Engineer: The target is a putative transcriptional regulator from Treponema, possibly one domain of it: MDEKNKPVINLEATAANIKDFRLRKGYSVRDLQKIFGFSSVEAIYGWEKGKYLPSIDNLIILASIYGVSVDDIIIKG

The starting binder is a nanobody: QVQLVESGGGLVQAGGSLRLSCVVSGSVSNVLSIGWYRQAPGKQRELVAAIYVLGILKYVDSVKGRFTISKDNAKKTVYLQMNSLKPEDTADYFCNLIYMRGGLVDVWGQGTQVTVSS

Predicted structure:
């Protein structure tokens, strides 16, 4: 049981979780683009495909607009 | 109808300061963000500073330590205090409000010009 709670971030599972929270809230990818002020949707797709994590600043913002904590978004192990 | 009216722009010498104001008219709930964007001629509009849900602040790197975003809820006003201004800060500055009313609503002000002379 304790070995399943590893400190390593699971990039693929975290990406899926980011997308799932967006869909639960009813936000489109373009909605997030507008909220973050990005010139394109490419960063959001990168997050949701597990290409990279959001920056810490963007994770905190994402948690706030999803109404959850950063820990709820980040999946370990 | 929600409207945003910016003020406080103008001409200022490099190293000087300006305070921008954005007054929000109308009743708004479920605010996700309110902030300032800027657009220099021939450039894309970029985020300068924003206040997100729970009071989380974001600044573009080039203004960190020089600009401060704040709000006064009683006056329904958001401010951008701009210190140590540089010629590259020259742009039209726009207030932006994003909130939920069934779907996402994205509101912009008319803009206020800031010109920083060397």

How does it sit?

Analyst: Structures and binding effects here are computed, with no experimental measurements behind them. Numbering is sequential along each chain. The binder's CDR1 and CDR3 residues Leu32, Ile98, Met100 and Leu104 cover target Tyr27 and the helical residues Asp31, Lys34 and Ile35. In CDR2, Tyr52, Val53, Ile56 and Lys58 span target Ile35, Asn58, Ile60, Ile61 and Ser64. Framework Tyr37 rests on target Gly37. This design is our initial reference.

Engineer: With Lys58Arg and Tyr99Met, does it bind more tightly or more loosely?

Analyst: More tightly, by prediction, so this mutant becomes the reference. Arg58 stays against target Ile61 but hydrogen-bonds to the Phe36 backbone instead of Asn58, and binder Leu104 gains contact with target Lys34. Residue 99 makes no steady contact either way, so arginine's longer reach is the likelier, though unproven, cause.

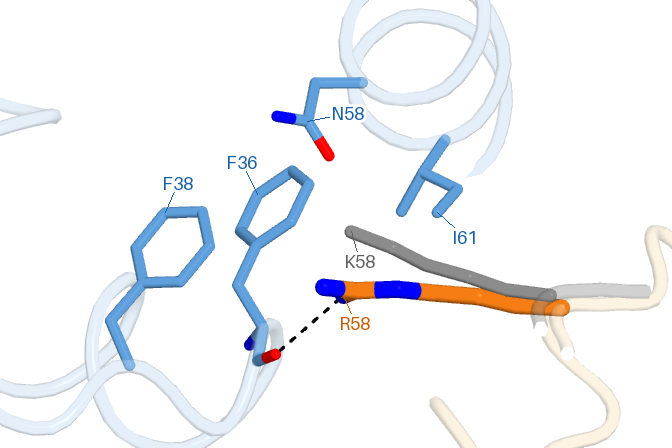
Lys58Arg near target Phe36, Asn58 and Ile61, with the old side chain gray, the new one orange and the target blue. Only one of the repeated predictions is pictured each time, with dashes for its possible hydrogen bonds; only those that persist from model to model count as bonds in the text.

Engineer: Do Leu54Tyr and Ile98His make a better binder?

Analyst: No, a far poorer one is predicted. Tyr54 still meets target Ser64, and His98 still meets Lys34 and Ile35, but binder Leu32 loses target Tyr27. Polar histidine may suit that largely nonpolar surface less well than isoleucine.

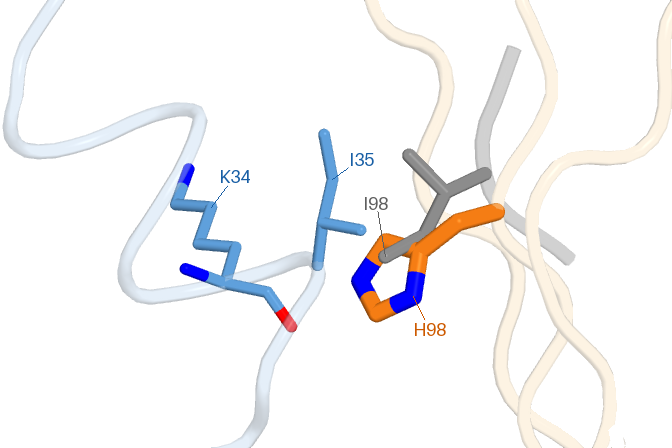
Ile98His beside target Lys34 and Ile35.

Engineer: How do you rate Val53Thr with Asp106Glu?

Analyst: Neutral for predicted binding, so the reference stays. Thr53 replaces valine's packing against target Ser64 with a hydrogen bond, perhaps an even trade. Either acid at 106 only grazes target Lys34.

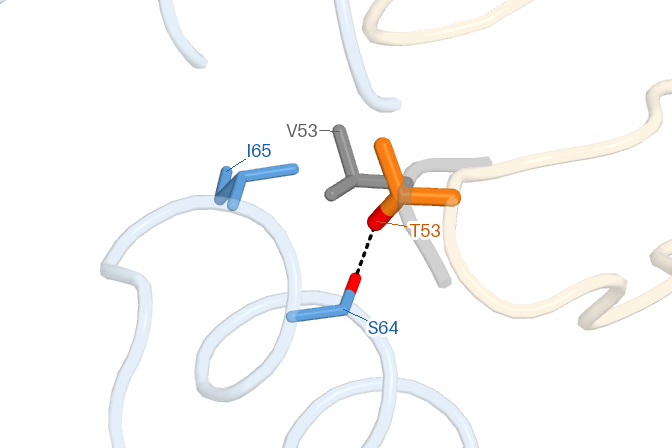
Val53Thr beside target Ser64 and Ile65.

Engineer: Do Val53Ser and Leu104Ile impair binding?

Analyst: Yes, the prediction is that they do. Ser53 hydrogen-bonds to target Ser64. Ile104 keeps target Asp31 and reaches Tyr27 but gives up Lys34 and Ile35, while binder Leu32 loses Tyr27. Isoleucine branches closer to the backbone than leucine and may fit this helix less well.

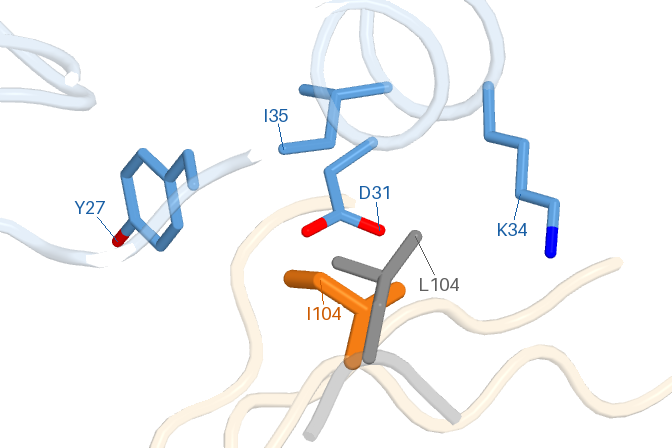
Leu104Ile among target Tyr27, Asp31, Lys34 and Ile35.

Engineer: Is the Leu104Glu, Asp106Gly mutant a stronger binder?

Analyst: No, it is predicted to be much weaker, and no reliable pose emerges. Leu104 lies on target Asp31, Lys34 and Ile35 in the reference, so glutamate plausibly removes nonpolar cover and brings two acids together.

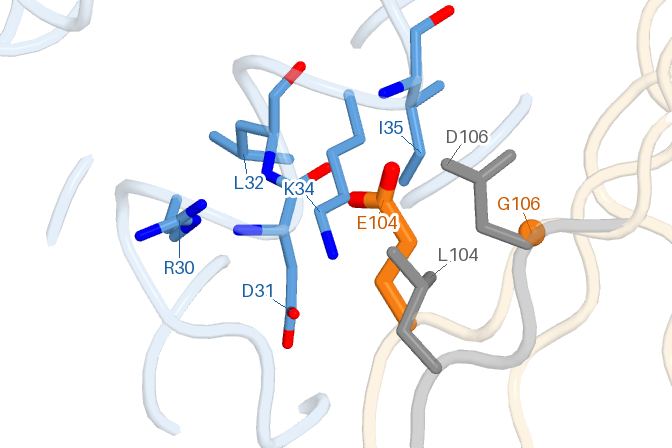
Leu104Glu and Asp106Gly laid onto the reference pose, near target Asp31, Lys34 and Ile35.

Engineer: What do Ser33Arg, Tyr52Phe and Asp106Glu do to binding?

Analyst: They enhance it in the model, and all three enter the reference. Ser33 has no steady contact, whereas Arg33 hydrogen-bonds to the backbone of target Lys34 and Ile35. Phe52 loses tyrosine's bond to that Ile35 backbone but still packs against Ile35 and Ile61, so arginine may be taking over the polar role. Binder Arg58 switches from target Phe36 to Asn58, and Glu106 stays marginal.

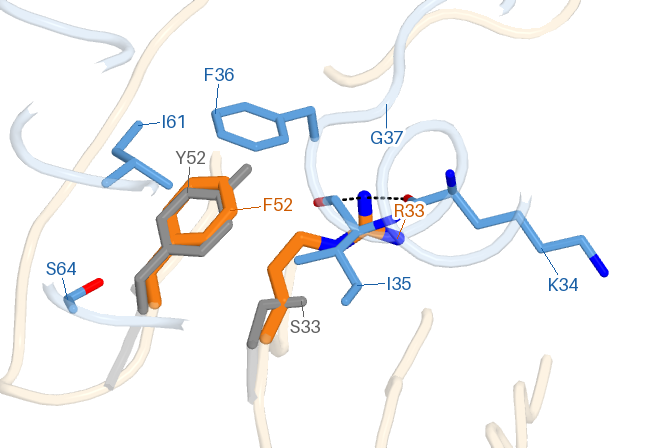
Tyr52Phe and Ser33Arg around target Lys34, Ile35 and Ile61.

Engineer: Is binding tighter or looser with Arg58His and Leu104Glu?

Analyst: Far looser, as computed, with no dependable pose. The substitutions disturb both arginine's hold on target Asn58 and Ile61 and leucine's on the Asp31 helix. Both mutants with Glu104 fare this way, which casts suspicion on it without clearing His58.

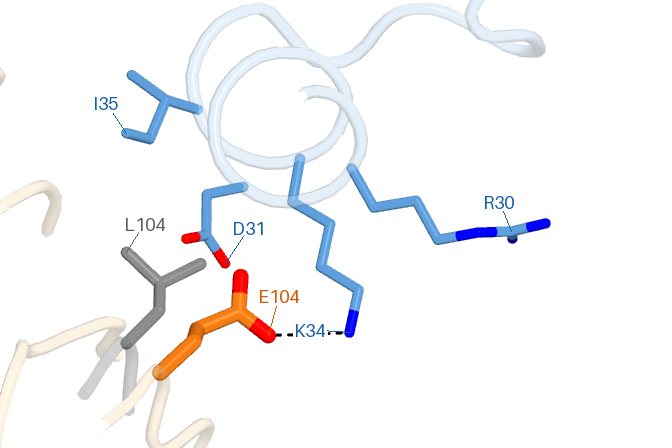
Leu104Glu near target Asp31, Lys34 and Ile35.

Engineer: Would Ile56Val with Arg58Glu be a better binder?

Analyst: No, the predictions make it much poorer. Val56 retains target Ile60, and binder Val53 gains a backbone hydrogen bond to Ser64. Glu58 keeps target Ile61 but loses the Asn58 bond and sits close to Asp57, where repulsion is a likely cost.

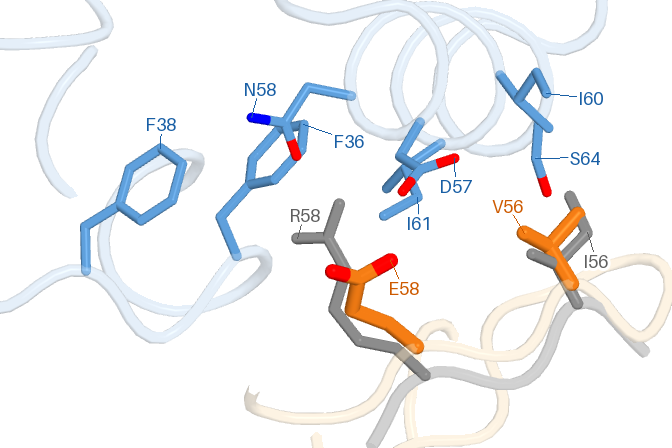
Arg58Glu and Ile56Val near target Asp57, Asn58, Ile60 and Ile61.

Engineer: What is your rating of Arg33Asn with Phe52Tyr?

Analyst: Harmful to predicted binding. The shorter Asn33 bonds to the backbone of target Ile35 but no longer Lys34. Tyr52 regains its Ile35 bond, binder Arg58 swings from target Asn58 to Phe36, and binder Tyr37 meets Gly37, while Leu54 leaves target Ser64. Reduced reach at 33 may contribute.

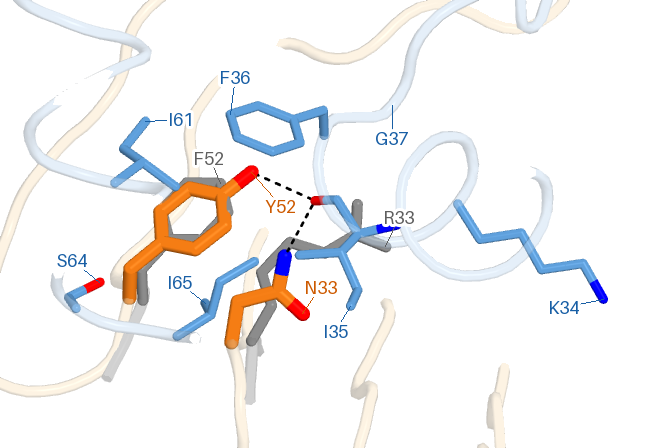
Phe52Tyr and Arg33Asn around target Lys34, Ile35 and Ile61.

Engineer: Is binding impaired by Phe52Met and Arg58Trp?

Analyst: Yes, in the model. Met52 keeps target Ile61 but drops Ile35, and Trp58 finds no steady partner. Binder Val53 picks up Ile61, but Arg33 loses its Ile35 bond and Ile98 loses Lys34. A ring at 52 seems better at bridging the target's two isoleucines.

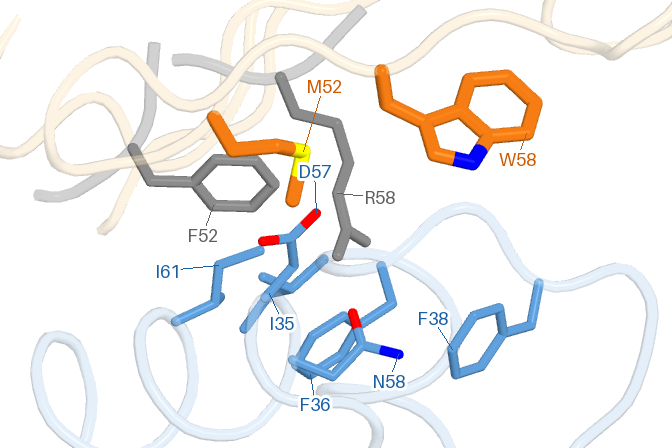
Phe52Met and Arg58Trp near target Ile35, Asn58 and Ile61.

Engineer: Do Val53Leu and Ile98Met give a stronger binder?

Analyst: No, a much weaker one is expected. Val53 touches target Ser64 and Ile65 in the reference, but Leu53 touches only Ser64. Met98 keeps target Lys34 and Ile35. Binder Phe52 gains target Phe36, while Arg58 loses Ile61 and Leu104 loses Lys34. Both substitutions remain hydrophobic, so shape may matter, though these shifts hardly explain so large a drop.

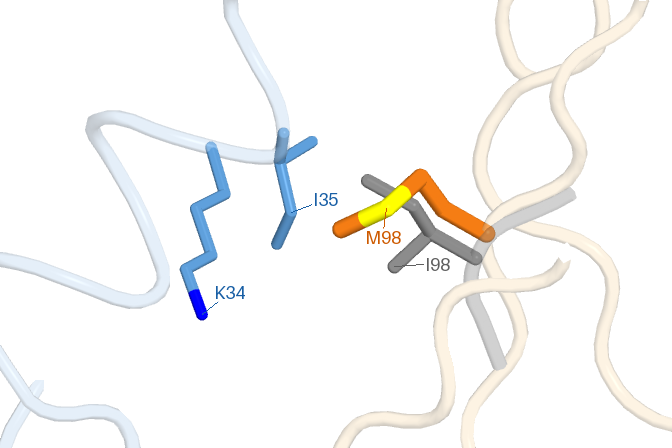
Ile98Met beside target Lys34 and Ile35.

Engineer: What is the binding consequence of Phe52Tyr with Val53Thr?

Analyst: Reduced predicted binding, despite added hydrogen bonds. Tyr52 bonds to the target Ile35 backbone, and Thr53 bonds to Ser64 but leaves Ile65. Thr53 appears in an earlier neutral mutant, so I suspect tyrosine's hydroxyl is unhelpful with Arg33 already serving that backbone.

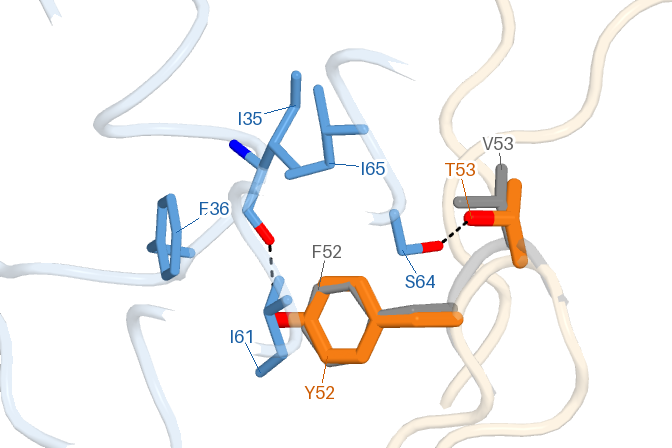
Phe52Tyr and Val53Thr near target Ile35, Ile61, Ser64 and Ile65.

Engineer: Does the Phe52Gly, Val53Ser mutant hold more tightly or more loosely?

Analyst: Much more loosely, by prediction, and its placement is uncertain. Glycine removes the ring between target Ile35 and Ile61, and serine offers less nonpolar surface toward Ser64 and Ile65. Together they probably hollow out the interface.

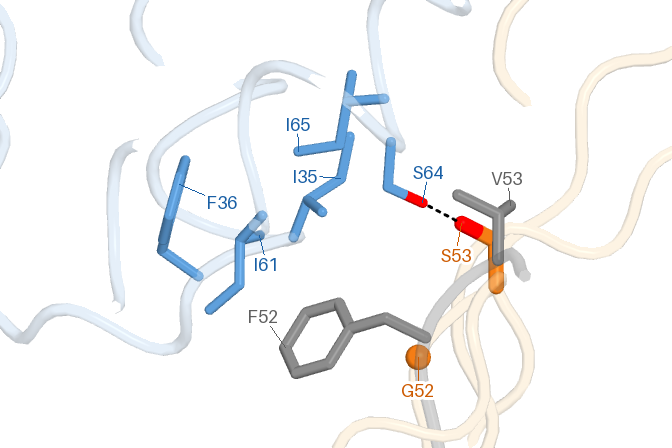
Phe52Gly and Val53Ser near target Ile35, Ile61, Ser64 and Ile65.

Engineer: Is the version with Arg33Lys and Met100Phe a better binder?

Analyst: Yes, it is predicted to be, and it becomes the reference. Lys33 keeps the backbone bonds to target Lys34 and Ile35 and also packs against Ile35. Phe100, like methionine, lies on target Tyr27, where an aromatic ring may fit better. Either substitution could supply the gain.

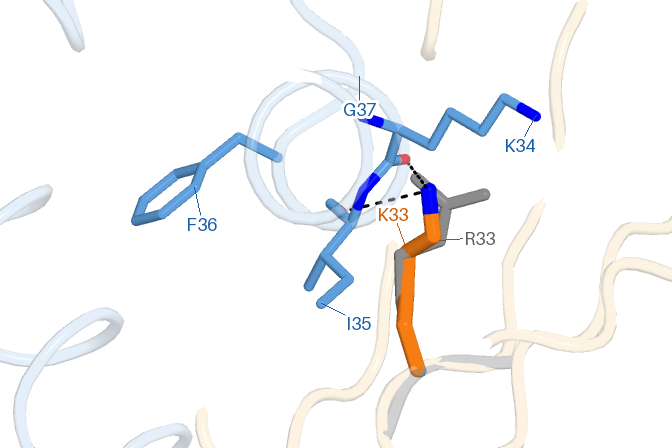
Arg33Lys beside target Lys34 and Ile35.

Engineer: How would you rate Leu54His, Arg58Ile and Ile98Tyr together?

Analyst: Very harmful to computed binding. His54 moves from target Ser64 to Ile60, Ile58 loses both Asn58 and Ile61, and Tyr98 keeps only Ile35. Binder Tyr37 gains a bond to the target Lys34 backbone, but Phe100 loses Tyr27 and Leu104 loses Lys34. The damage seems spread across the site.

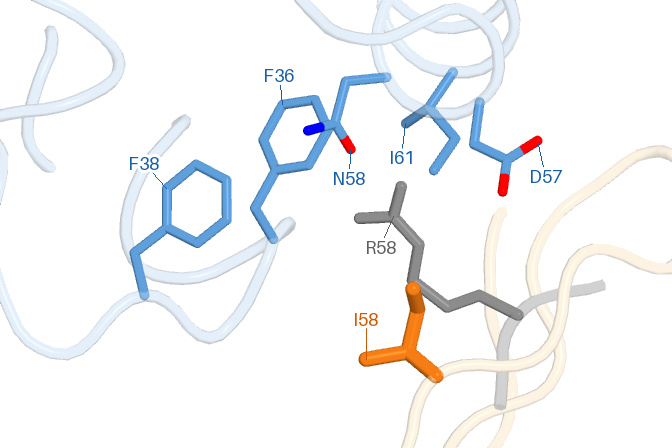
Arg58Ile near target Asp57, Asn58 and Ile61.

Engineer: Do Lys33Phe and Leu104Ala weaken binding?

Analyst: Yes, severely, the model suggests. Phe33 cannot donate lysine's hydrogen bonds and only brushes target Ile35. Ala104 packs on target Asp31 and bonds to it through its backbone, but falls short of Lys34 and Ile35. Binder Leu54 leaves target Ser64. New contacts from Val53 to Ser64 and Phe100 to Gly26 apparently cannot compensate.

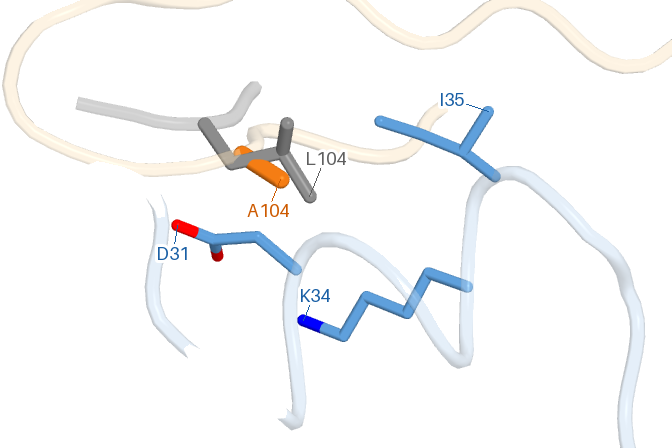
Leu104Ala near target Asp31, Lys34 and Ile35.

Engineer: Is a mutant with Lys33Asn, Ile98Tyr and Phe100Pro stronger?

Analyst: No, its predicted binding is weaker. Asn33 again bonds only to target Ile35, Tyr98 retains Lys34 and Ile35, and Pro100 scarcely reaches Tyr27. Binder Leu47 meets target Gly37, but Arg58 loses Ile61 and Leu104 loses Lys34. Shorter side chains at 33 and 100 plausibly contribute.

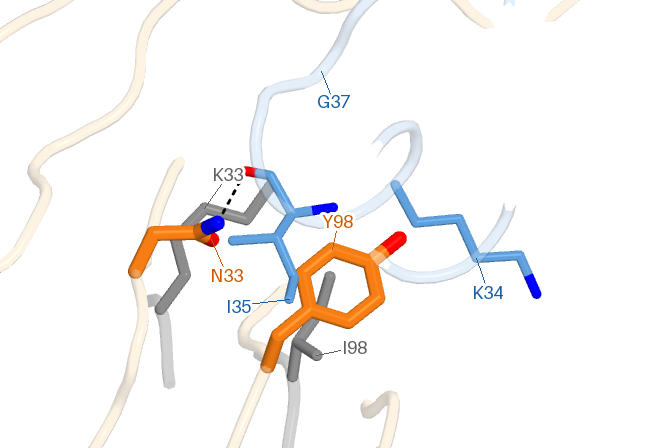
Lys33Asn and Ile98Tyr near target Lys34, Ile35 and Gly37.

Engineer: Which design comes out best overall?

Analyst: The one carrying Ser33Lys, Tyr52Phe, Lys58Arg, Tyr99Met, Met100Phe and Asp106Glu relative to the start. It is predicted to bind far better than the starting design, with a confidently modelled interface: QVQLVESGGGLVQAGGSLRLSCVVSGSVSNVLKIGWYRQAPGKQRELVAAIFVLGILRYVDSVKGRFTISKDNAKKTVYLQMNSLKPEDTADYFCNLIMFRGGLVEVWGQGTQVTVSS

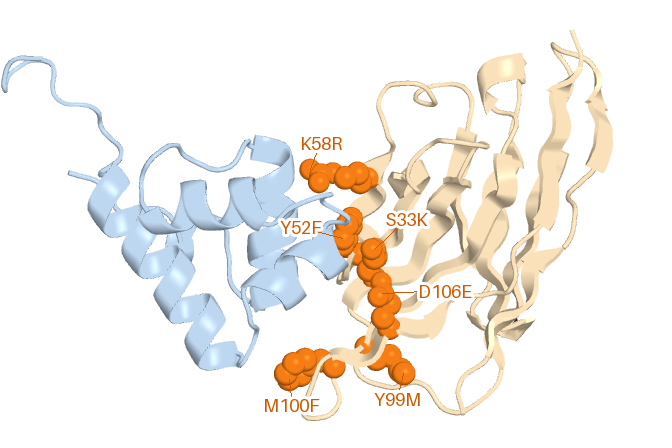
The final complex, with the target pale blue, the binder pale orange and side chains that differ from the start as orange spheres.

Engineer: So what does this target want from a binder?

Analyst: Every mutant combines substitutions, so single-position preferences are inferences. The predictions favor nonpolar cover around target Ile35 and Ile61, supplied by binder Leu32, Phe52, Ile98 and Leu104. Binder Phe100 covers target Tyr27, while Val53, Leu54 and Ile56 line the Ile60 and Ser64 side. They also favor long, positively charged hydrogen-bond donors: lysine or arginine at binder 33 for the backbone of target Lys34 and Ile35, and arginine at binder 58 for target Asn58. Binder positions 99 and 106 contribute little direct contact.

The predictions argue against acids at binder 58 and 104, which face target Asp57 and Asp31, and against shrinking 33, 52, 100 or 104. Swapping hydrophobic shapes at 98 or 104 looks risky, and extra hydrogen bonds from 52 or 53 show no predicted benefit.